# Editing a minibinder against glutathione peroxidase

The starting design is a helical minibinder of 93 residues, and the calculation cannot place it reliably on its target, glutathione peroxidase. All structures and binding effects described here are predicted by computation, and none is measured.

Target sequence: MAIPQNLTTLDGQPLPPDALEGKAVLFVNVASKCGLTPQYSGLVELDQAYSDLVVVGVPCNQFGSQEPGSPEEIKDFTQSKYDVDFTLLEKQDVNGPNRSPLYQFLVGDGPDIAWNFGKFVISRDGEVVARFEPQTAPDDPELKAAVEKALG

Starting binder sequence: SSRIERLLAGLAYPLDLKFYFIAKSFQEKGKTKVLEELHADYSKFMDEVNPLLDKIEAKPEEEYTKEEKEKYLSDIDRIFTKYEPVVEEHKKR

Predicted structure:
């Protein structure tokens, strides 16, 4: 199974189908009002550290309503506070009956997402190859090792 | 790192992790009602923490007056004192 083709950016535009082609991808469900929100700084650094890695943030309001903002508010916050320049997708559900096709793919038969900043590493072939708990920092050696393995 | 940043790391991050581990336990056990209550308390906690972080990050620590440092330390202590018992009550559920 491959990454769903019809991803929509935070700005409401289609993500180009070739944006992820041949890349390793790190998907992270994110929120603006969480104790883990400072991880954005490390995610920016991780995205910059590997030219063939694409970090994709997925805003989600399901954990304590920590992402209530409009697309514009989310974009302004992430850019101004953390200099985020990697892709953010439209806000979506990661658990429950309205779980997005992306998270149906990422989670599969695995456990539900427990919190903000859960992480999925995707190989260049579009396969989920690792999953990390929210508390795993972007600079964690096991996360970096999974990214490097996904890159080949 | 600054003394204020170390206290925030000692306050906000450990309490955030406690909320997370409790949420994970409730989710694994299918305790939907108490999970919703935990999320509500977490939202209140972050509503107090986030404005404090914004003030602390507005300028380098060397530019803080003594009065500002004492106020930030007091606010950190107030939030921790308020929410540590909240976390401990959820932990028992």
């Amino acid at each position: 199974m491959a990454i769903p083709q019809n991803l929509t950016t935070l700005d409401g535009q289609p993500l180009p189908p070739d944006a992820l082609e041949g890349k390793a991808v790190l998907f992270v469900n994110v929120a603006s009002k969480c104790g883990l929100t400072p991880q954005y700084s490390g995610l920016v650094e991780l995205d910059q550290a590997y030219s063939d890695l694409v970090v994709v943030g997925v805003p989600c309001n399901q954990f304590g309503s920590q992402e209530p903002g409009s697309p514009e508010e989310i974009k302004d916050f992430t850019q101004s506070k953390y200099d985020v320049d990697f892709t953010l997708l439209e806000k979506q559900d990661v658990n429950g009956p309205n779980r997005s096709p992306l998270y149906q793919f990422l989670v599969g038969d695995g456990p539900d997402i427990a919190w903000n900043f859960g992480k999925f590493v995707i190989s260049r072939d579009g396969e989920v190859v690792a999953r990390f708990e929210p508390q795993t920092a972007p600079d964690d050696p096991e996360l970096k090792a999974a990214v490097e393995k996904a890159l080949g | 790192s600054s003394r204020i940043e170390r206290l925030l790391a000692g306050l906000a991050y450990p309490l955030d992790l406690k909320f997370y581990f409790i949420a994970k336990s409730f989710q694994e056990k299918g305790k939907t009602k108490v999970l919703e209550e935990l999320h509500a308390d977490y939202s209140k906690f972050m509503d107090e923490v986030n404005p404090l972080l914004d003030k602390i990050e507005a300028k380098p620590e060397e530019e803080y007056t003594k009065e500002e440092k004492e106020k930030y330390l007091s606010d950190i202590d107030r939030i921790f004192t308020k929410y540590e018992p909240v976390v401990e009550e959820h932990k028992k559920r």

Each mutant is built on and compared with the baseline, the best design up to that point. Edits always refer to the binder.

## 1. D16H and Y20L

With D16H and Y20L, both in helix 1, the mutant ranks about the same as the starting design. An acid becomes an imidazole, and a phenol ring gives way to a smaller aliphatic group. Neither design has a dependable placement, so contacts cannot show whether the edits are neutral or offset each other. The baseline stays.

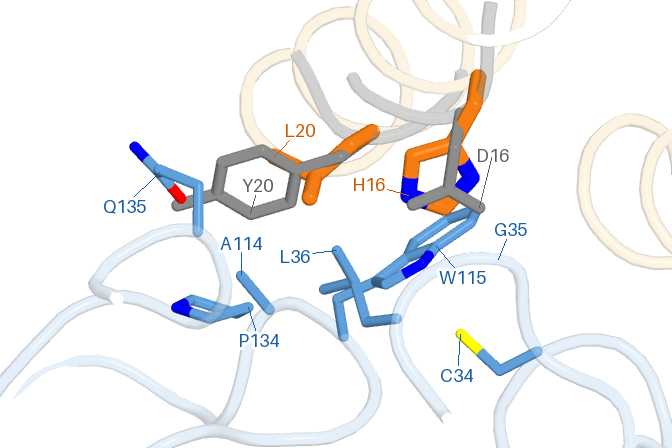
D16H and Y20L with target G35, L36, W115 and Q135, showing old side chains in gray, new ones in orange and target residues in blue. Each close-up shows one of several predicted models, with close polar atoms joined by dashes; some don't hold up in repeat predictions, and the text doesn't count them.

## 2. H39M and D47K

The helix 2 pair H39M and D47K is predicted to bind worse. Methionine replaces a polar ring with a flexible nonpolar chain, while lysine reverses a charge. The binder's position remains uncertain, leaving the decline unexplained, and neither edit is kept.

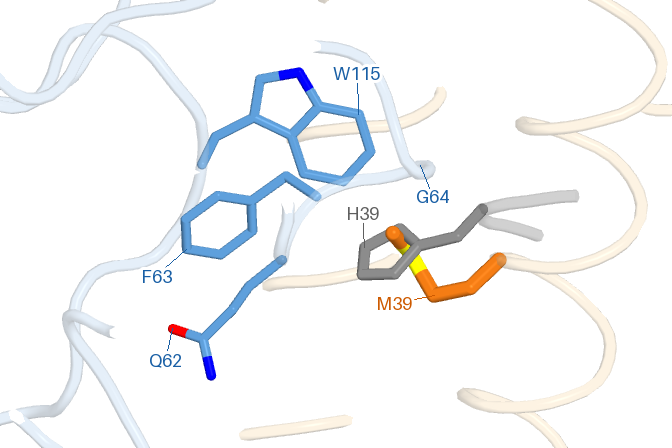
H39M with target Q62, F63, G64 and W115.

## 3. Y20N and Y42L

Combining Y20N and Y42L lowers predicted affinity. Helices 1 and 2 each lose a tyrosine, which offers both a broad packing face and a hydroxyl for hydrogen bonding. The loss of aromatic surface may matter, though there is no reliable complex to confirm it. Both tyrosines stay.

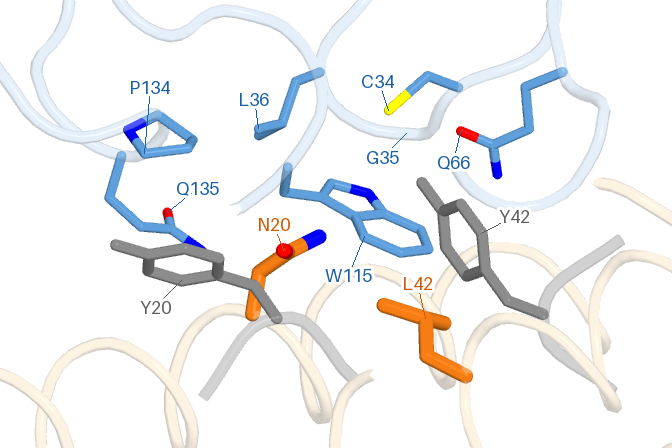
Y20N and Y42L with target G35, Q66, W115, P134 and Q135.

## 4. K24Y

On its own, K24Y is disfavored by the calculation. A flexible, positively charged side chain in helix 1 becomes a bulky neutral ring. Charge or reach could be useful here, but neither design docks clearly enough to tell. The starting design remains the baseline.

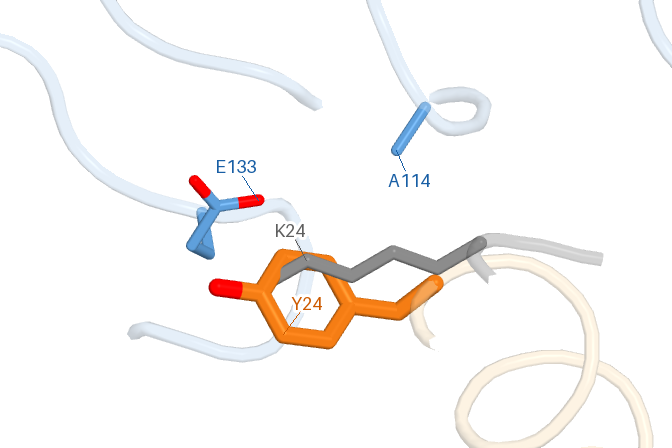
K24Y with target A114 and E133.

## 5. L11K and E63D

The mutant carrying L11K and E63D ranks better and becomes the baseline. It adds a positive charge to helix 1 and shortens an acidic side chain in a loop. The binder now takes a well-defined position on the target, yet neither new residue makes a lasting contact there. The benefit is presumably indirect and cannot be assigned to either edit.

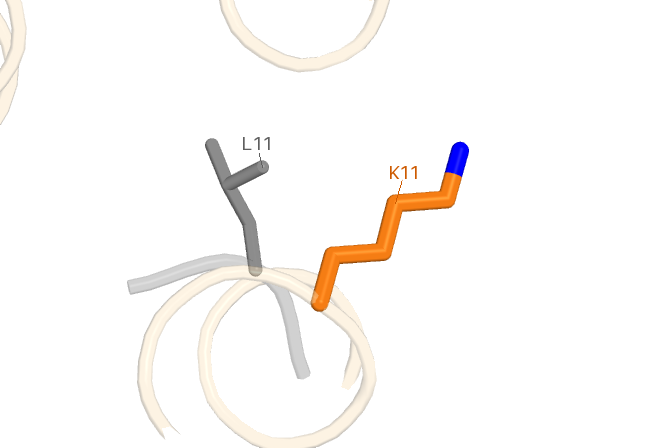
L11K, with no target residue near enough to be drawn.

## 6. S43A and K44P

Predicted affinity is far lower with S43A and K44P. In the baseline, binder S43 rests against target G64 and hydrogen-bonds to its backbone, while binder K44 has no regular partner on the target. The mutant loses its defined placement. Alanine lacks the bonding hydroxyl, and proline may distort helix 2, so either could be responsible. Both edits are dropped.

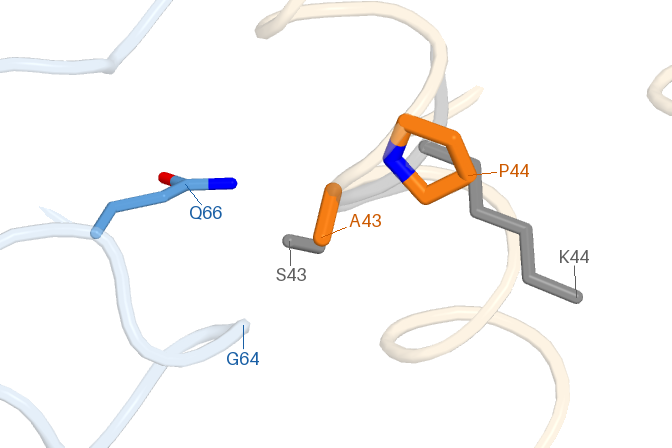
S43A and K44P with target G64 and Q66.

## 7. K24N

The single edit K24N ranks far worse. Binder K24 lies along target A114 and forms a salt bridge with target E133; with asparagine, the complex is no longer reliably modelled. The shorter, neutral amide cannot reproduce that ion pair. Together with K24Y, this suggests a need for length and positive charge, and lysine is retained.

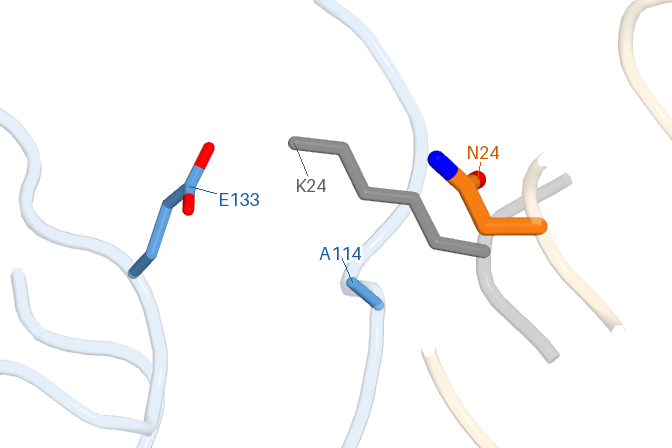
K24N with target A114 and E133.

## 8. H39T and M46Q

Together, H39T and M46Q are strongly disfavored by the calculation. In the baseline, these helix 2 residues meet target loops: H39 touches target F63 and G64, and M46 touches target C34 and Q66. The mutant has no clear placement. Threonine may be too short, or glutamine too polar, to preserve that packing. The baseline is unchanged.

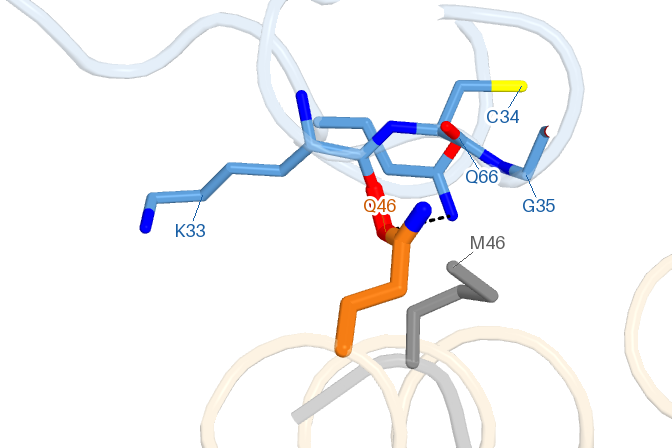
M46Q with target K33, C34, G35 and Q66.

## 9. K33D and H39M

A mutant with K33D and H39M is inferior by the score and is set aside. Binder K33 has no persistent target contact, whereas binder H39 sits against target F63 and G64. After the edits, the docking becomes uncertain. Both mutants containing H39M fare worse, which casts suspicion on methionine, but each also carries a charge reversal.

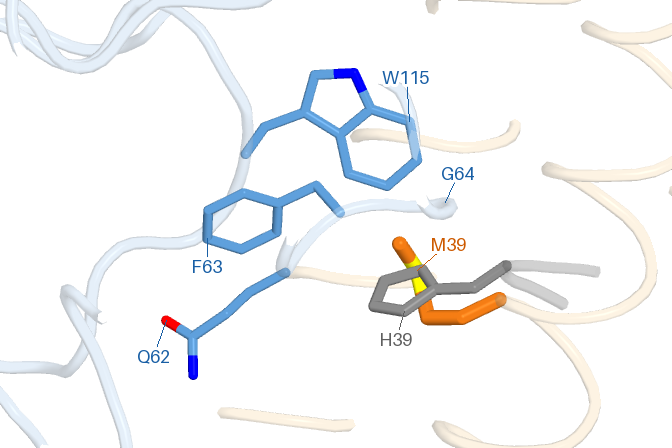
H39M with target Q62, F63, G64 and W115.

## 10. Y72H

With Y72H, the binder is predicted to bind far better, and the edit is carried forward. Neither tyrosine nor histidine at this helix 3 position steadily touches the target. Elsewhere, binder D16 gains a hydrogen bond to the backbone of target G35. The smaller ring may let the helices settle differently, although the contacts do not establish how such a large gain arises.

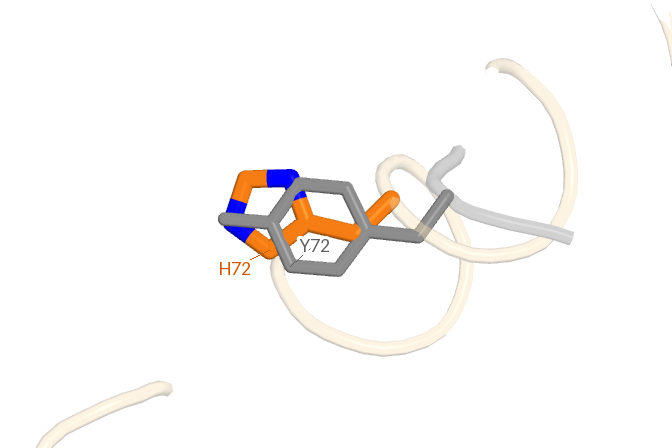
Y72H, with no target residue within drawing range.

## 11. D16T and V34L

The combination of D16T and V34L is far superior by the score and becomes the baseline. Binder D16 touches target G35 and bonds to its backbone; T16 gives up that bond but nestles against target G35, L36 and W115. Nearby, binder Y13 gains packing and a hydrogen bond with target Q39, and binder L17 meets target L36.

A small, neutral side chain with a methyl group plausibly suits this largely nonpolar patch better than a carboxylate, which is costly to remove from water. Binder position 34 has no steady target contact before or after, but an indirect contribution from V34L remains possible.

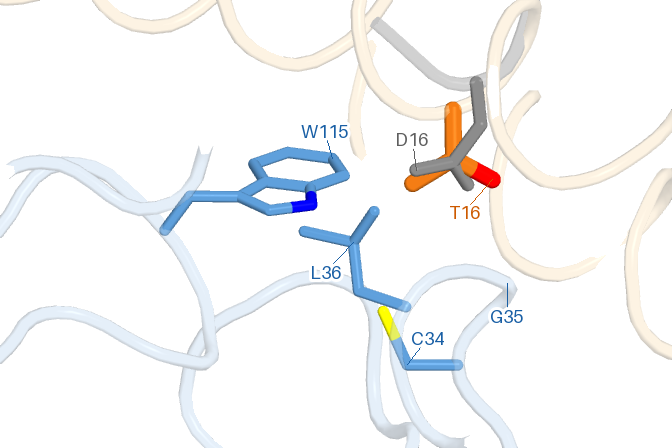
D16T with target C34, G35, L36 and W115.

## 12. A23Q and H39F

Introducing A23Q and H39F makes predicted affinity far lower. Binder A23 fits against target W115, whereas Q23 only grazes target E133 and Q135. At binder position 39, histidine meets target F63 and G64, but phenylalanine meets target A114 and W115. Binder Y20 and K24 both lose contact with target A114, and the salt bridge to target E133 disappears. Added bulk from either edit may crowd the tryptophan and displace helix 1. Neither is kept.

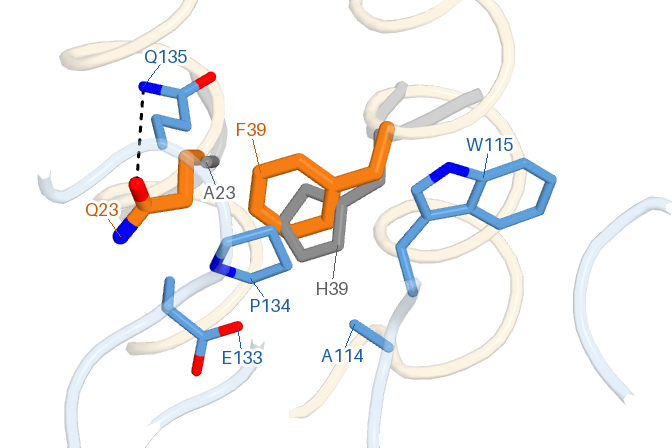
A23Q and H39F with target A114, W115, E133 and Q135, the old binder overlaid on the new pose.

## 13. K11L and T16D

Restoring two starting residues through K11L and T16D gives a mutant that ranks far worse. Binder position 11 still has no regular target partner. D16 regains its hydrogen bond to target G35 but lacks threonine's packing against target L36 and W115. Binder Y13 also loses its hold on target Q39, as does binder L17 on target L36.

This mirrors mutant 11 even though binder L34 remains, supporting the inference that threonine organizes this part of the interface. Because K11L comes with it, the cost of T16D is not isolated. The baseline keeps K11 and T16.

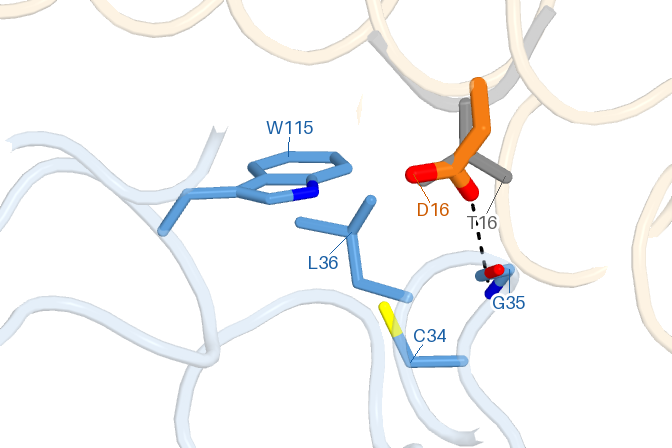
T16D with target C34, G35, L36 and W115.

## 14. Q27D

The helix 1 edit Q27D is predicted to bind worse. Glutamine hydrogen-bonds to the backbone of target I113 and leans on target A114, while aspartate holds no lasting contact. Binder K24 also slips from target A114, and binder H39 from target F63 and G64. A new contact between binder Y13 and target P38 does not compensate. Aspartate's shorter reach and lack of a side-chain donor probably explain the decline, and Q27 stays.

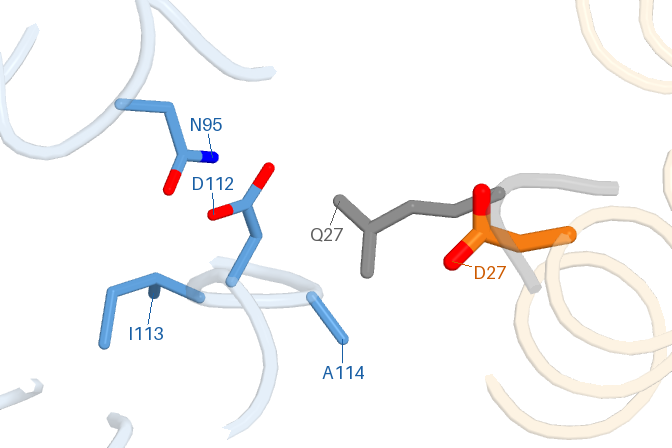
Q27D with target N95, D112, I113 and A114.

## 15. L17S and H39V

Pairing L17S with H39V yields a design far inferior by the score. Binder L17 presses against target L36 and Q135, which serine merely brushes. Valine replaces histidine's packing against target F63 and G64 with glancing contacts to target G64 and W115. Binder Y20 loses its hydrogen bond to target Q135, and binder K24 leaves target A114, although binder Y13 gains target P38. Both smaller side chains appear to underfill the interface, with their separate costs unknown. Neither is adopted.

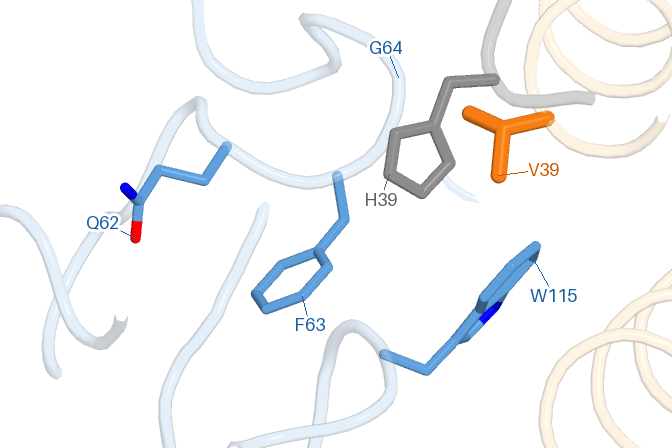
H39V with target Q62, F63, G64 and W115.

## 16. H90Y

After H90Y, predicted affinity is essentially unchanged. Neither ring at this helix 3 position consistently reaches the target, which fits the neutral result. Binder L38 gains a contact with target W115 without any evident benefit, and the baseline keeps H90.

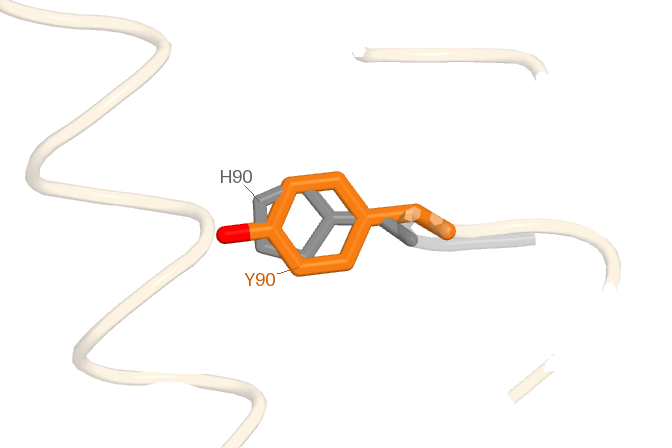
H90Y, with no target residue close enough to appear.

## The final design and what the target wants

The best design overall is mutant 11, which carries L11K, D16T, V34L, E63D and Y72H. It ranks far better than the start and has a confidently predicted interface.

Final binder sequence: SSRIERLLAGKAYPLTLKFYFIAKSFQEKGKTKLLEELHADYSKFMDEVNPLLDKIEAKPEEDYTKEEKEKHLSDIDRIFTKYEPVVEEHKKR

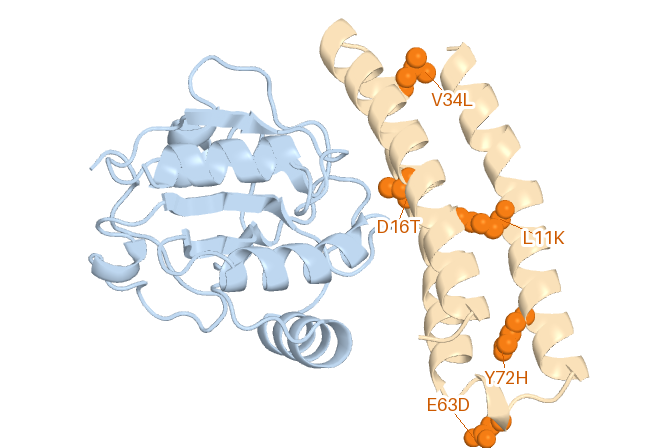
The whole final complex, with the target in pale blue, the binder in pale orange and side chains that differ from the start as orange spheres.

The predictions favor a binder whose helices 1 and 2 cover a site made mostly of loops. Target W115 is surrounded by binder T16, F19, Y20, A23 and Y42, a mix of small and aromatic side chains. Binder Y13, T16 and L17 cover target L36, and binder F21 meets target Q135. Paired edits suggest keeping a small neutral residue at binder position 16, a substantial hydrophobe at 17 and little bulk at 23.

Polar contacts border this packing. Single edits give the clearest support for a long cation at binder position 24, facing target E133, and a long amide at 27, reaching the backbone of target I113. The binder's tyrosines add hydrogen bonds: Y13 to target Q39, Y20 to target E133 and Q135, and Y42 to the backbone of target G35.

Along helix 2, the predictions favor retaining binder H39 against target F63 and G64, and binder M46 against target C34, G35 and Q66, although neither is edited alone. Binder N50 bonds to the backbone of target K33, and binder E57 forms a salt bridge with target K81, but neither is tested.

The calculations argue against an acid at binder position 16 or 27, loss of the charge at 24, crowding around target W115, shrinking the packing residues and, tentatively, proline within helix 2. They also favor histidine over tyrosine at binder position 72, so residues that support the binding face deserve attention alongside those that touch the target.